# Nanobody substitutions against a Bacteroides cellulosilyticus protein

Our target was a T9SS type A sorting domain-containing protein from Bacteroides cellulosilyticus, possibly a single domain of it.

Target sequence: MYRSIDINKEGNIKIKYELKQNNDISLLLYDLEGRQLFAKSAVSQLSGHYHETIQIEKQSRGKYLLIIIVGDKKYVEKIVKF

Starting nanobody, numbered sequentially along the chain: QVQLVESGGRLVQTGGSLRLSCAASGDIDSDTNFGWFRQAPGKEREFVAAIIGIVDYIYYADSVAGRFTISRDNAKNTVALQMNSLKPEDTAIYYCAARPPFTRSRGYAYWGQGTQVTVSS

Predicted complex (target, then binder):
Amino acid sequence: MYRSIDINKEGNIKIKYELKQNNDISLLLYDLEGRQLFAKSAVSQLSGHYHETIQIEKQSRGKYLLIIIVGDKKYVEKIVKF
Amino acid sequence: QVQLVESGGRLVQTGGSLRLSCAASGDIDSDTNFGWFRQAPGKEREFVAAIIGIVDYIYYADSVAGRFTISRDNAKNTVALQMNSLKPEDTAIYYCAARPPFTRSRGYAYWGQGTQVTVSS
């Protein structure tokens, strides 16, 4: 799955992804302690290009786990906030 | 709906070992995050260890890394905390917490009642 993840200076995570076919999509952001900071899901999302922004400006510096679930497949992105 | 019951807390000597257990029931699966937290009298609750279930990632607080081990037994629906090389500063009520994915509450959604661990010098 094509995806692009970036964190800007303000501490916002910008997510771009493409669905080449209709599919279920879920996004989860956890800190390393397992706390959920963001969750969003959609059933049978249409194919296309999508953008999502997660605001973490008030979160501590450190590492975060962004989990992207497309159908049965799980993708993990490690994010470092400075 | 998830219910968590901790057990195993007791008095132990400095340098000793103790195994805590957390029995989980209800709407849990392999994707559920589990954590151990502790609270000493007059202090804020602090993080001890977690399993992030979706990716099977384990993380420890610096104060317990190398001494404590979190594990999960999916067949028994239990989460354990093996605590070795115990110190008086480990004295606290230990709480098991669970976070199924996609619930709307922030942080951990479900908490046990706690089990007391006391480490004598």

All the structures and binding effects you will meet here were computed, and none was measured.

## P101V/T103D/G107D/Y108F

We begin in CDR3, with the starting nanobody as the template, meaning the best design so far. Pro101 lay at the interface's edge, Thr103 and Gly107 made backbone hydrogen bonds to the target's Gln36, and Tyr108 lay along target residues Glu33 to Arg35, hydrogen-bonding to the Glu33 backbone.

This design was predicted to bind worse. Those hydrogen bonds disappeared, a plausible cause, and Phe108 kept only the target's Gly34.

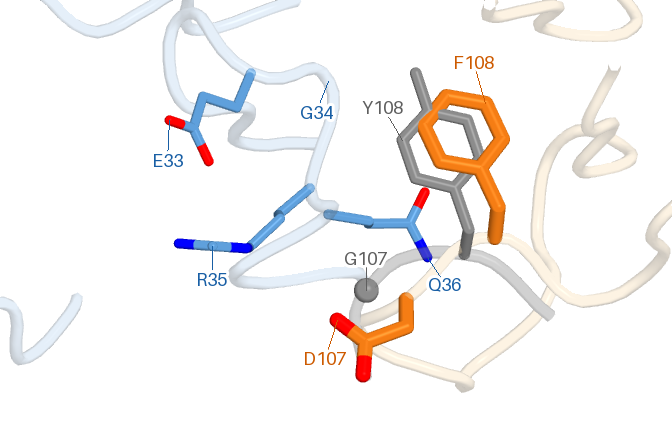
Y108F and G107D beside target residues Glu33 to Gln36, with old side chains gray, new ones orange and the target blue. The close-ups each come from a single predicted structure, whose polar contacts are dashed; only those that persist from model to model count as bonds in the text.

## D31Y/R99K/Y108F

In CDR1, Asp31 formed a salt bridge with the target's Lys74. In CDR3, Arg99 hydrogen-bonded to its Gln36, and Tyr108 to its Glu33 backbone.

Computed binding fell sharply. All these polar links were lost, although Lys99 still touched Gln36. We could not single out one substitution.

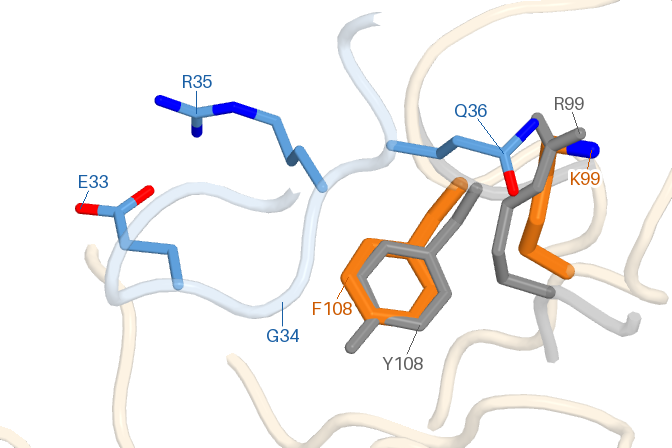
Y108F and R99K with target residues Glu33 to Gln36.

## Y59M

Now to CDR2, where Tyr59 rested against the target's Leu32.

Methionine was predicted to be harmless, but no improvement. Its flexible, nonpolar chain reached the target's Leu65 as well, while the nanobody's Asp31 salt bridge and Asn33 hydrogen bond vanished. Gains and losses may have cancelled, and the template stayed.

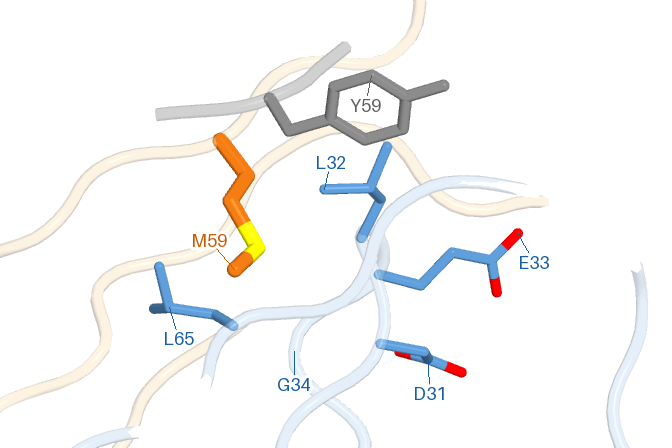
Y59M with target residues Asp31 to Gly34 and Leu65.

## N33I/V55F/Y59I/T103H

This design altered all three CDRs. Asn33 contacted the target's Tyr30 and Gly34, Val55 its Ile67 and Val76, Tyr59 its Leu32, and Thr103 its Gln36.

The set was expected to hurt badly. The model could not place the nanobody reliably, leaving no contacts to interpret.

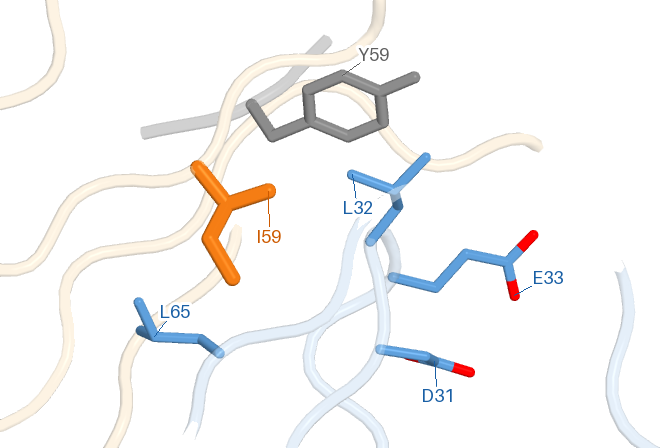
Y59I with target residues Asp31, Leu32, Glu33 and Leu65.

## G107D

Here was one CDR3 substitution alone. Gly107 shared a backbone hydrogen bond with the target's Gln36.

Computed binding went up, and this became the template. Asp107 formed a salt bridge with the target's Arg35. Pairing with that positive charge apparently outweighed the backbone bonds to Gln36 lost at nanobody positions 102, 103 and 107.

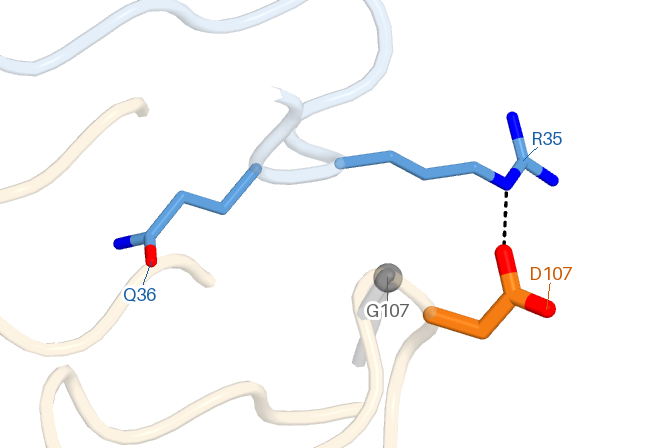
G107D with the target's Arg35 and Gln36.

## Y108F

What about removing just a hydroxyl? Tyr108 hydrogen-bonded to the target's Glu33 backbone and lay against Glu33 and Gly34.

The design was predicted to bind far worse. Phe108 retained only Gly34, and the nanobody's Asn33 and Ala50 also lost contacts with that target loop. In this template, the hydroxyl seemed to anchor the loop.

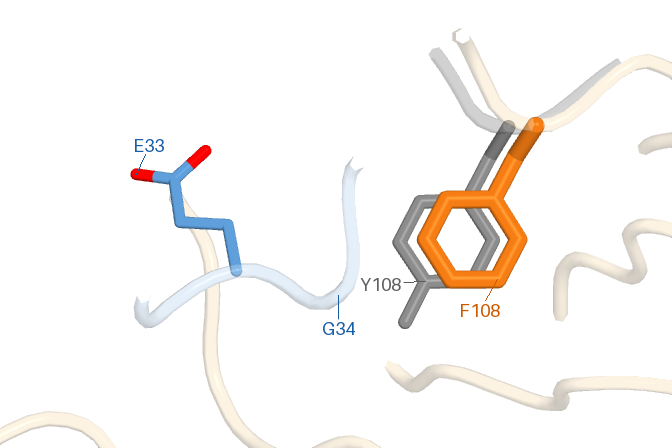
Y108F with the target's Glu33 and Gly34.

## D31S/N33D/R106I

In CDR1, Asp31 now only grazed the target's Lys74, and Asn33 hydrogen-bonded to its Gly34 backbone. Arg106, in CDR3, touched its Gln36 and Leu37, bonding to Gln36 backbone to backbone.

Together these were predicted to be very harmful. Ser31 made no lasting contact, Asp33 switched to the target's Tyr30, and Ile106 shifted to its Arg35. Losing the Gln36 backbone pairing may have contributed.

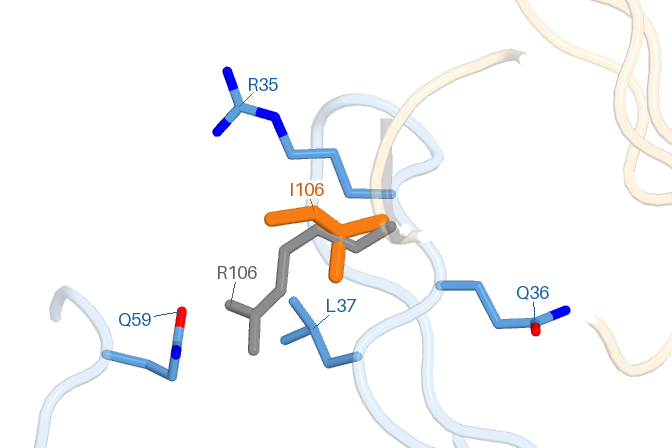
R106I with the target's Arg35, Gln36, Leu37 and Gln59.

## Y59M/P100K/T103S/Y108F

Tyr59 sat against the target's Leu32, and Tyr108 held its Glu33 backbone. Neither Pro100 nor Thr103 had a persistent contact.

This combination was predicted to bind better and became the template. Met59 spanned the target's Leu32 and Leu65, Lys100 stayed clear, and Ser103 brushed its Gln36. Phe108 again kept only Gly34, while the nanobody's Asn33 gained a hydrogen bond to the target's Tyr30.

Notice that Y108F alone had been predicted to hurt greatly. Its effect apparently depended on its companions, though the contacts did not reveal how.

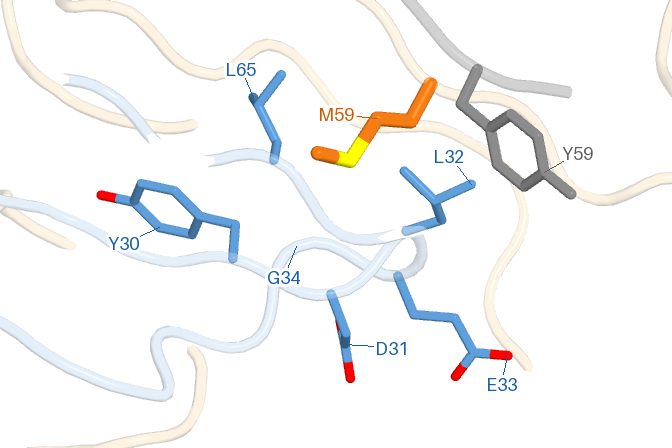
Y59M with target residues Tyr30 to Gly34 and Leu65.

## R99T/F102L/S103T/R106K

Back in CDR3, Arg99 and the Arg106 backbone hydrogen-bonded to the target's Gln36, which Ser103 merely skimmed. Phe102 covered the target's Ser26, Leu28 and Ala39.

Computed binding hardly moved, so the template stood. Thr99 let go and Leu102 covered only Leu28, but the backbones of Leu102, Thr103 and Lys106 all bonded to Gln36, perhaps compensating.

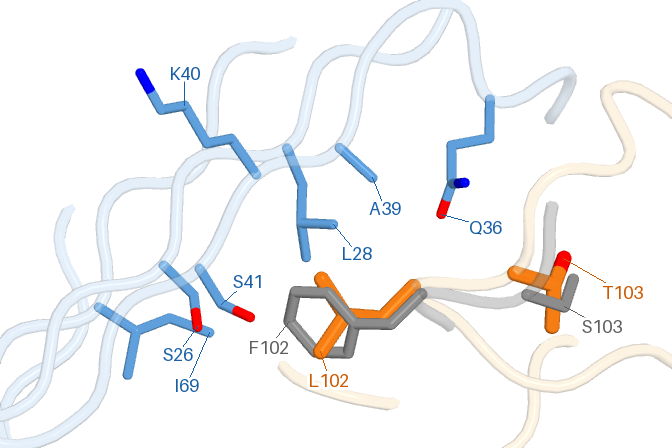
F102L and S103T with target residues including Ser26, Leu28, Gln36 and Ala39.

## F102L

This design isolated position 102, where the phenylalanine ring met the target's Ser26, Leu28 and Ala39.

On its own, leucine was predicted to be harmful. It reached only Leu28, with no new bond to the target's Gln36. The smaller side chain probably left too much of this strand surface uncovered.

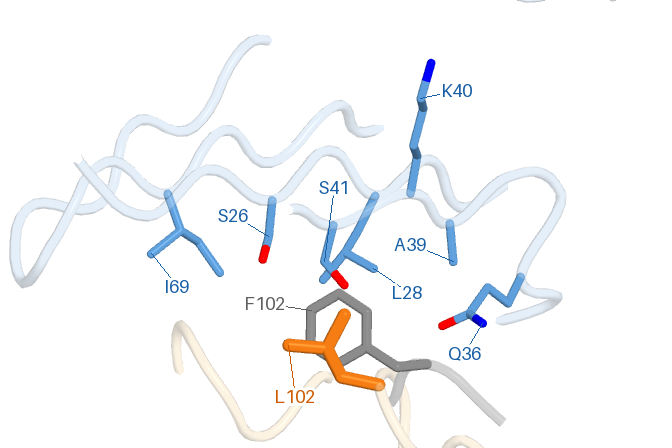
F102L with target residues including Ser26, Leu28 and Ala39.

## I54F/V55L/Y57F/D107E

In CDR2, Ile54 touched the target's Ile69 and made a backbone hydrogen bond to its Lys74. Val55 met its Ile67, Lys74 and Val76, and Tyr57 its Leu65 and Lys78. Asp107, in CDR3, now only brushed its Arg35.

Computed binding dropped steeply, and no trustworthy arrangement of the complex emerged. Larger side chains at 54 and 55 might have crowded the target's strands, but that remained a guess.

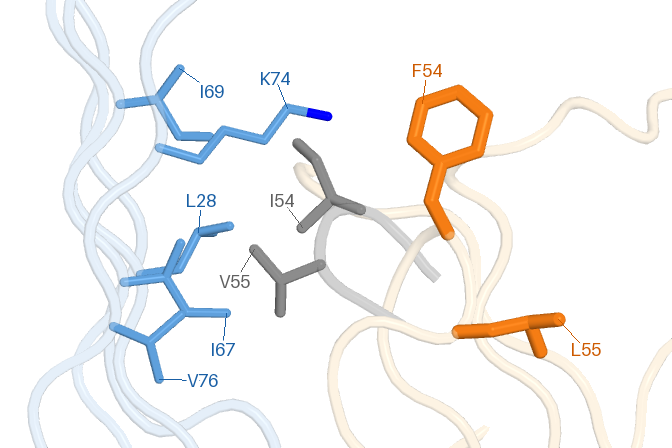
I54F and V55L laid onto the template's pose, with the target's Leu28, Ile67, Ile69, Lys74 and Val76.

## Y57A/R99Y/F108N

Tyr57 lay across the target's Leu65 and Lys78, Arg99 bonded to its Gln36, and Phe108 covered its Gly34.

These substitutions were expected to hurt considerably. Ala57 scarcely reached Leu65, Asn108 lost contact, and Tyr99 turned to Gly34. Stripping away the rings at 57 and 108 likely cost packing, and the nanobody's Arg106 also lost its backbone pairing with Gln36.

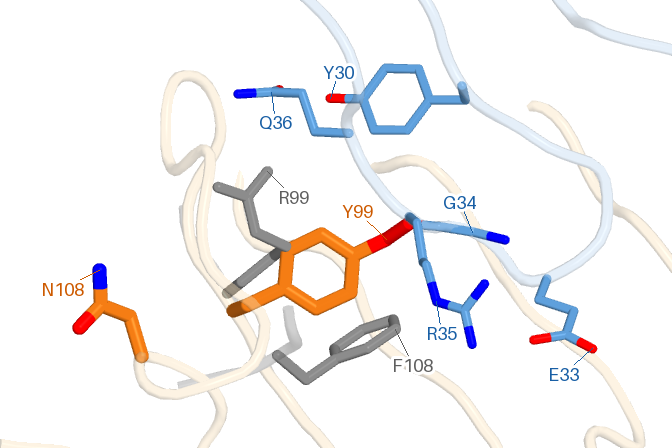
R99Y and F108N with target residues Tyr30 and Glu33 to Gln36.

## N33D/I52V/V55Y/S105N

Asn33 hydrogen-bonded to the target's Tyr30, which Ile52 also touched. Val55 sat among the target's Ile67, Lys74 and Val76, and Ser105 grazed its Gln36.

The result was predicted to bind much worse. Val52 and Tyr55 kept the same partners, but Asp33 lost the hydrogen bond and Asn105 made no stable contact. The nanobody's Arg99 and Arg106 lost their bonds to Gln36, suggesting a wider shift in fit.

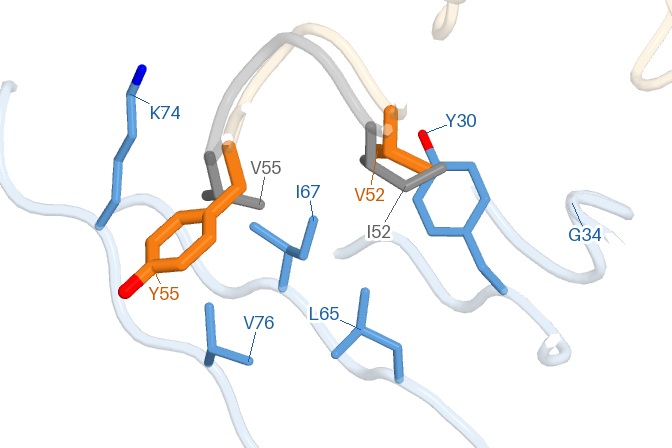
V55Y and I52V with the target's Tyr30, Gly34, Leu65, Ile67, Lys74 and Val76.

## M59Y/S103T/R106V/D107G

Three of these restored starting residues. Met59 bridged the target's Leu32 and Leu65, Ser103 and Asp107 lightly touched its Gln36 and Arg35 respectively, and Arg106 paired with its Gln36 backbone.

Computed binding went down a long way. Yet Tyr59 gained a hydrogen bond to the target's Asp31, and Thr103 and Val106 both bonded to Gln36. The contacts explained little, though removing the negative charge near Arg35 may have mattered.

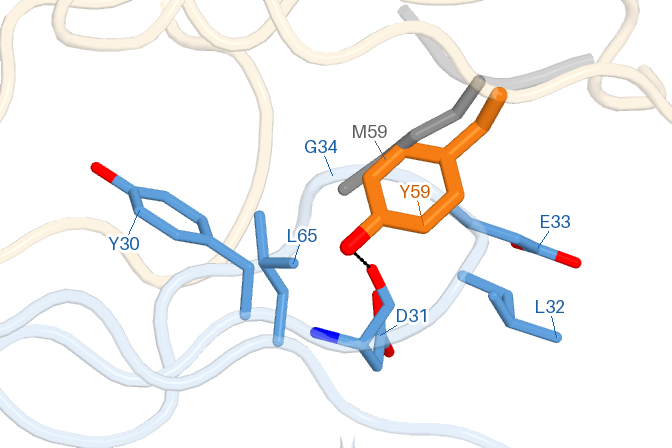
M59Y with target residues Tyr30 to Gly34 and Leu65.

## R106T

Arg106 held the target's Gln36 through a backbone-to-backbone hydrogen bond.

Threonine was predicted to make little difference, and the template was kept. The bond survived, suggesting that it did not require arginine's long, charged side chain.

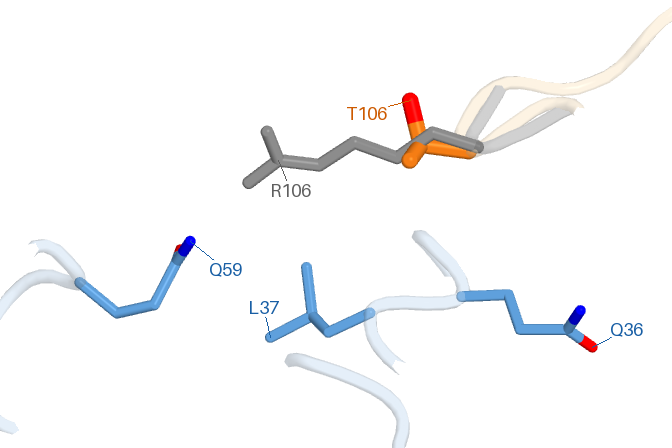
R106T with the target's Gln36, Leu37 and Gln59.

## R99T/R104N/R106T

This design replaced three CDR3 arginines. Arg99 and the Arg106 backbone bonded to the target's Gln36, while Arg104 had no regular partner.

The trio was predicted to be helpful and became the template. Thr99 and Asn104 made no lasting contacts, but Thr106 kept the backbone bond and leaned against the target's Arg35. The nanobody's Ile54 and Pro101 gained contact with the target's Leu28. Less positive charge near Arg35 may have helped, although R106T alone had changed little.

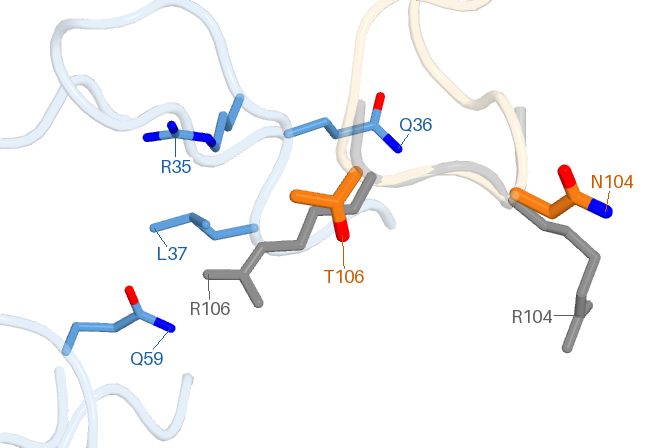
R106T and R104N with the target's Arg35, Gln36, Leu37 and Gln59.

## Y57F

In CDR2, the Tyr57 ring rested on the target's Leu65 and Lys78.

Computed binding stayed about level, and the template was unchanged. Phe57 kept both partners, so the ring seemed to matter more than its hydroxyl.

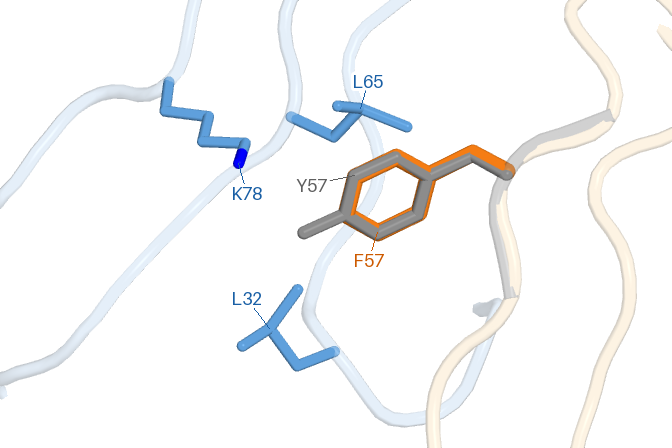
Y57F with the target's Leu32, Leu65 and Lys78.

## I52V/M59I/F102W/S103D

Ile52 touched the target's Tyr30, and Met59 its Leu32 and Leu65. Phe102 spread across its Ser26, Leu28, Lys40 and Ser41, and the backbones of Phe102 and Ser103 both bonded to its Gln36.

This design was predicted to bind far worse. Val52 and Ile59 kept their partners, but Trp102 retained only Ser26 and Leu28, and Asp103 disengaged. A poorer CDR3 fit was a plausible cause, though no substitution was isolated.

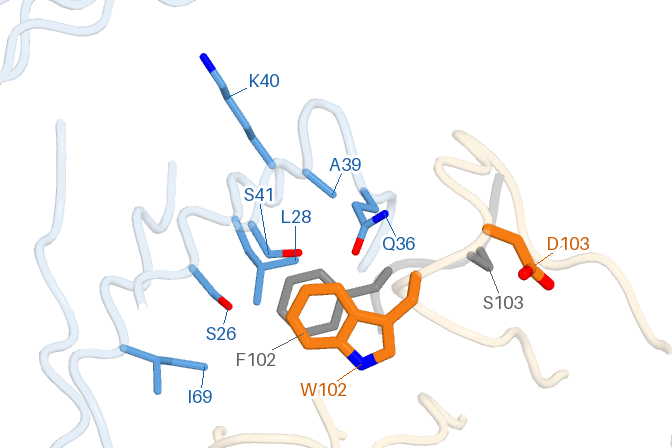
F102W and S103D with target residues including Ser26, Leu28, Gln36, Lys40 and Ser41.

## What this target wants

The best design carried Y59M/R99T/P100K/T103S/R104N/R106T/G107D/Y108F. It was predicted to bind far better than the starting nanobody, with a confidently modelled interface.

Final sequence: QVQLVESGGRLVQTGGSLRLSCAASGDIDSDTNFGWFRQAPGKEREFVAAIIGIVDYIMYADSVAGRFTISRDNAKNTVALQMNSLKPEDTAIYYCAATKPFSNSTDFAYWGQGTQVTVSS

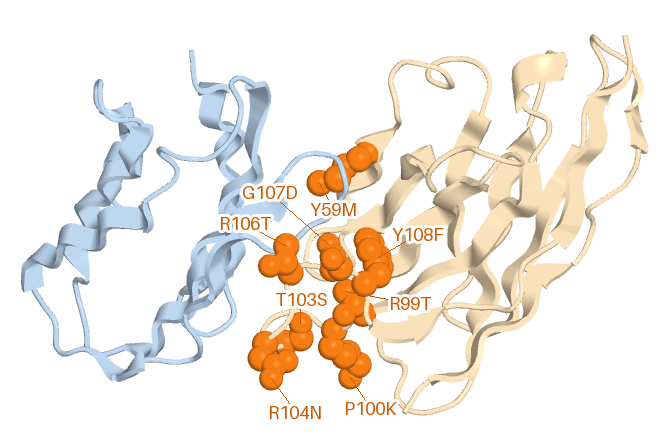
The final complex, with the target pale blue, the nanobody pale orange and side chains that differ from the start as orange spheres.

So what did the predictions favor? In CDR2, they favored nonpolar cover for the target's strands. Ile54 and Val55 lay over its Leu28, Ile67, Ile69, Lys74 and Val76, an aromatic ring at 57 met its Leu65 and Lys78, and Met59 bridged its Leu32 and Leu65. The nanobody's Ile52 and Asn33 engaged the target's Tyr30.

In CDR3, they favored phenylalanine at 102 over the target's Ser26 and Leu28, backbone hydrogen bonds from 102, 103 and 106 to its Gln36, and aspartate at 107 opposite its Arg35. Uncharged polar residues at 99, 104 and 106 were favored as a group. An aromatic ring at 108 covered the target's Gly34, but dropping its hydroxyl was tolerated in only one combination.

The predictions argued against shrinking Phe102 by itself. Enlarging 54 or 55, replacing Asn33, losing the ring at 57 or 108, and placing aspartate at 103 all appeared only in designs predicted to bind worse. Those substitutions always came in groups, so treat them as cautions.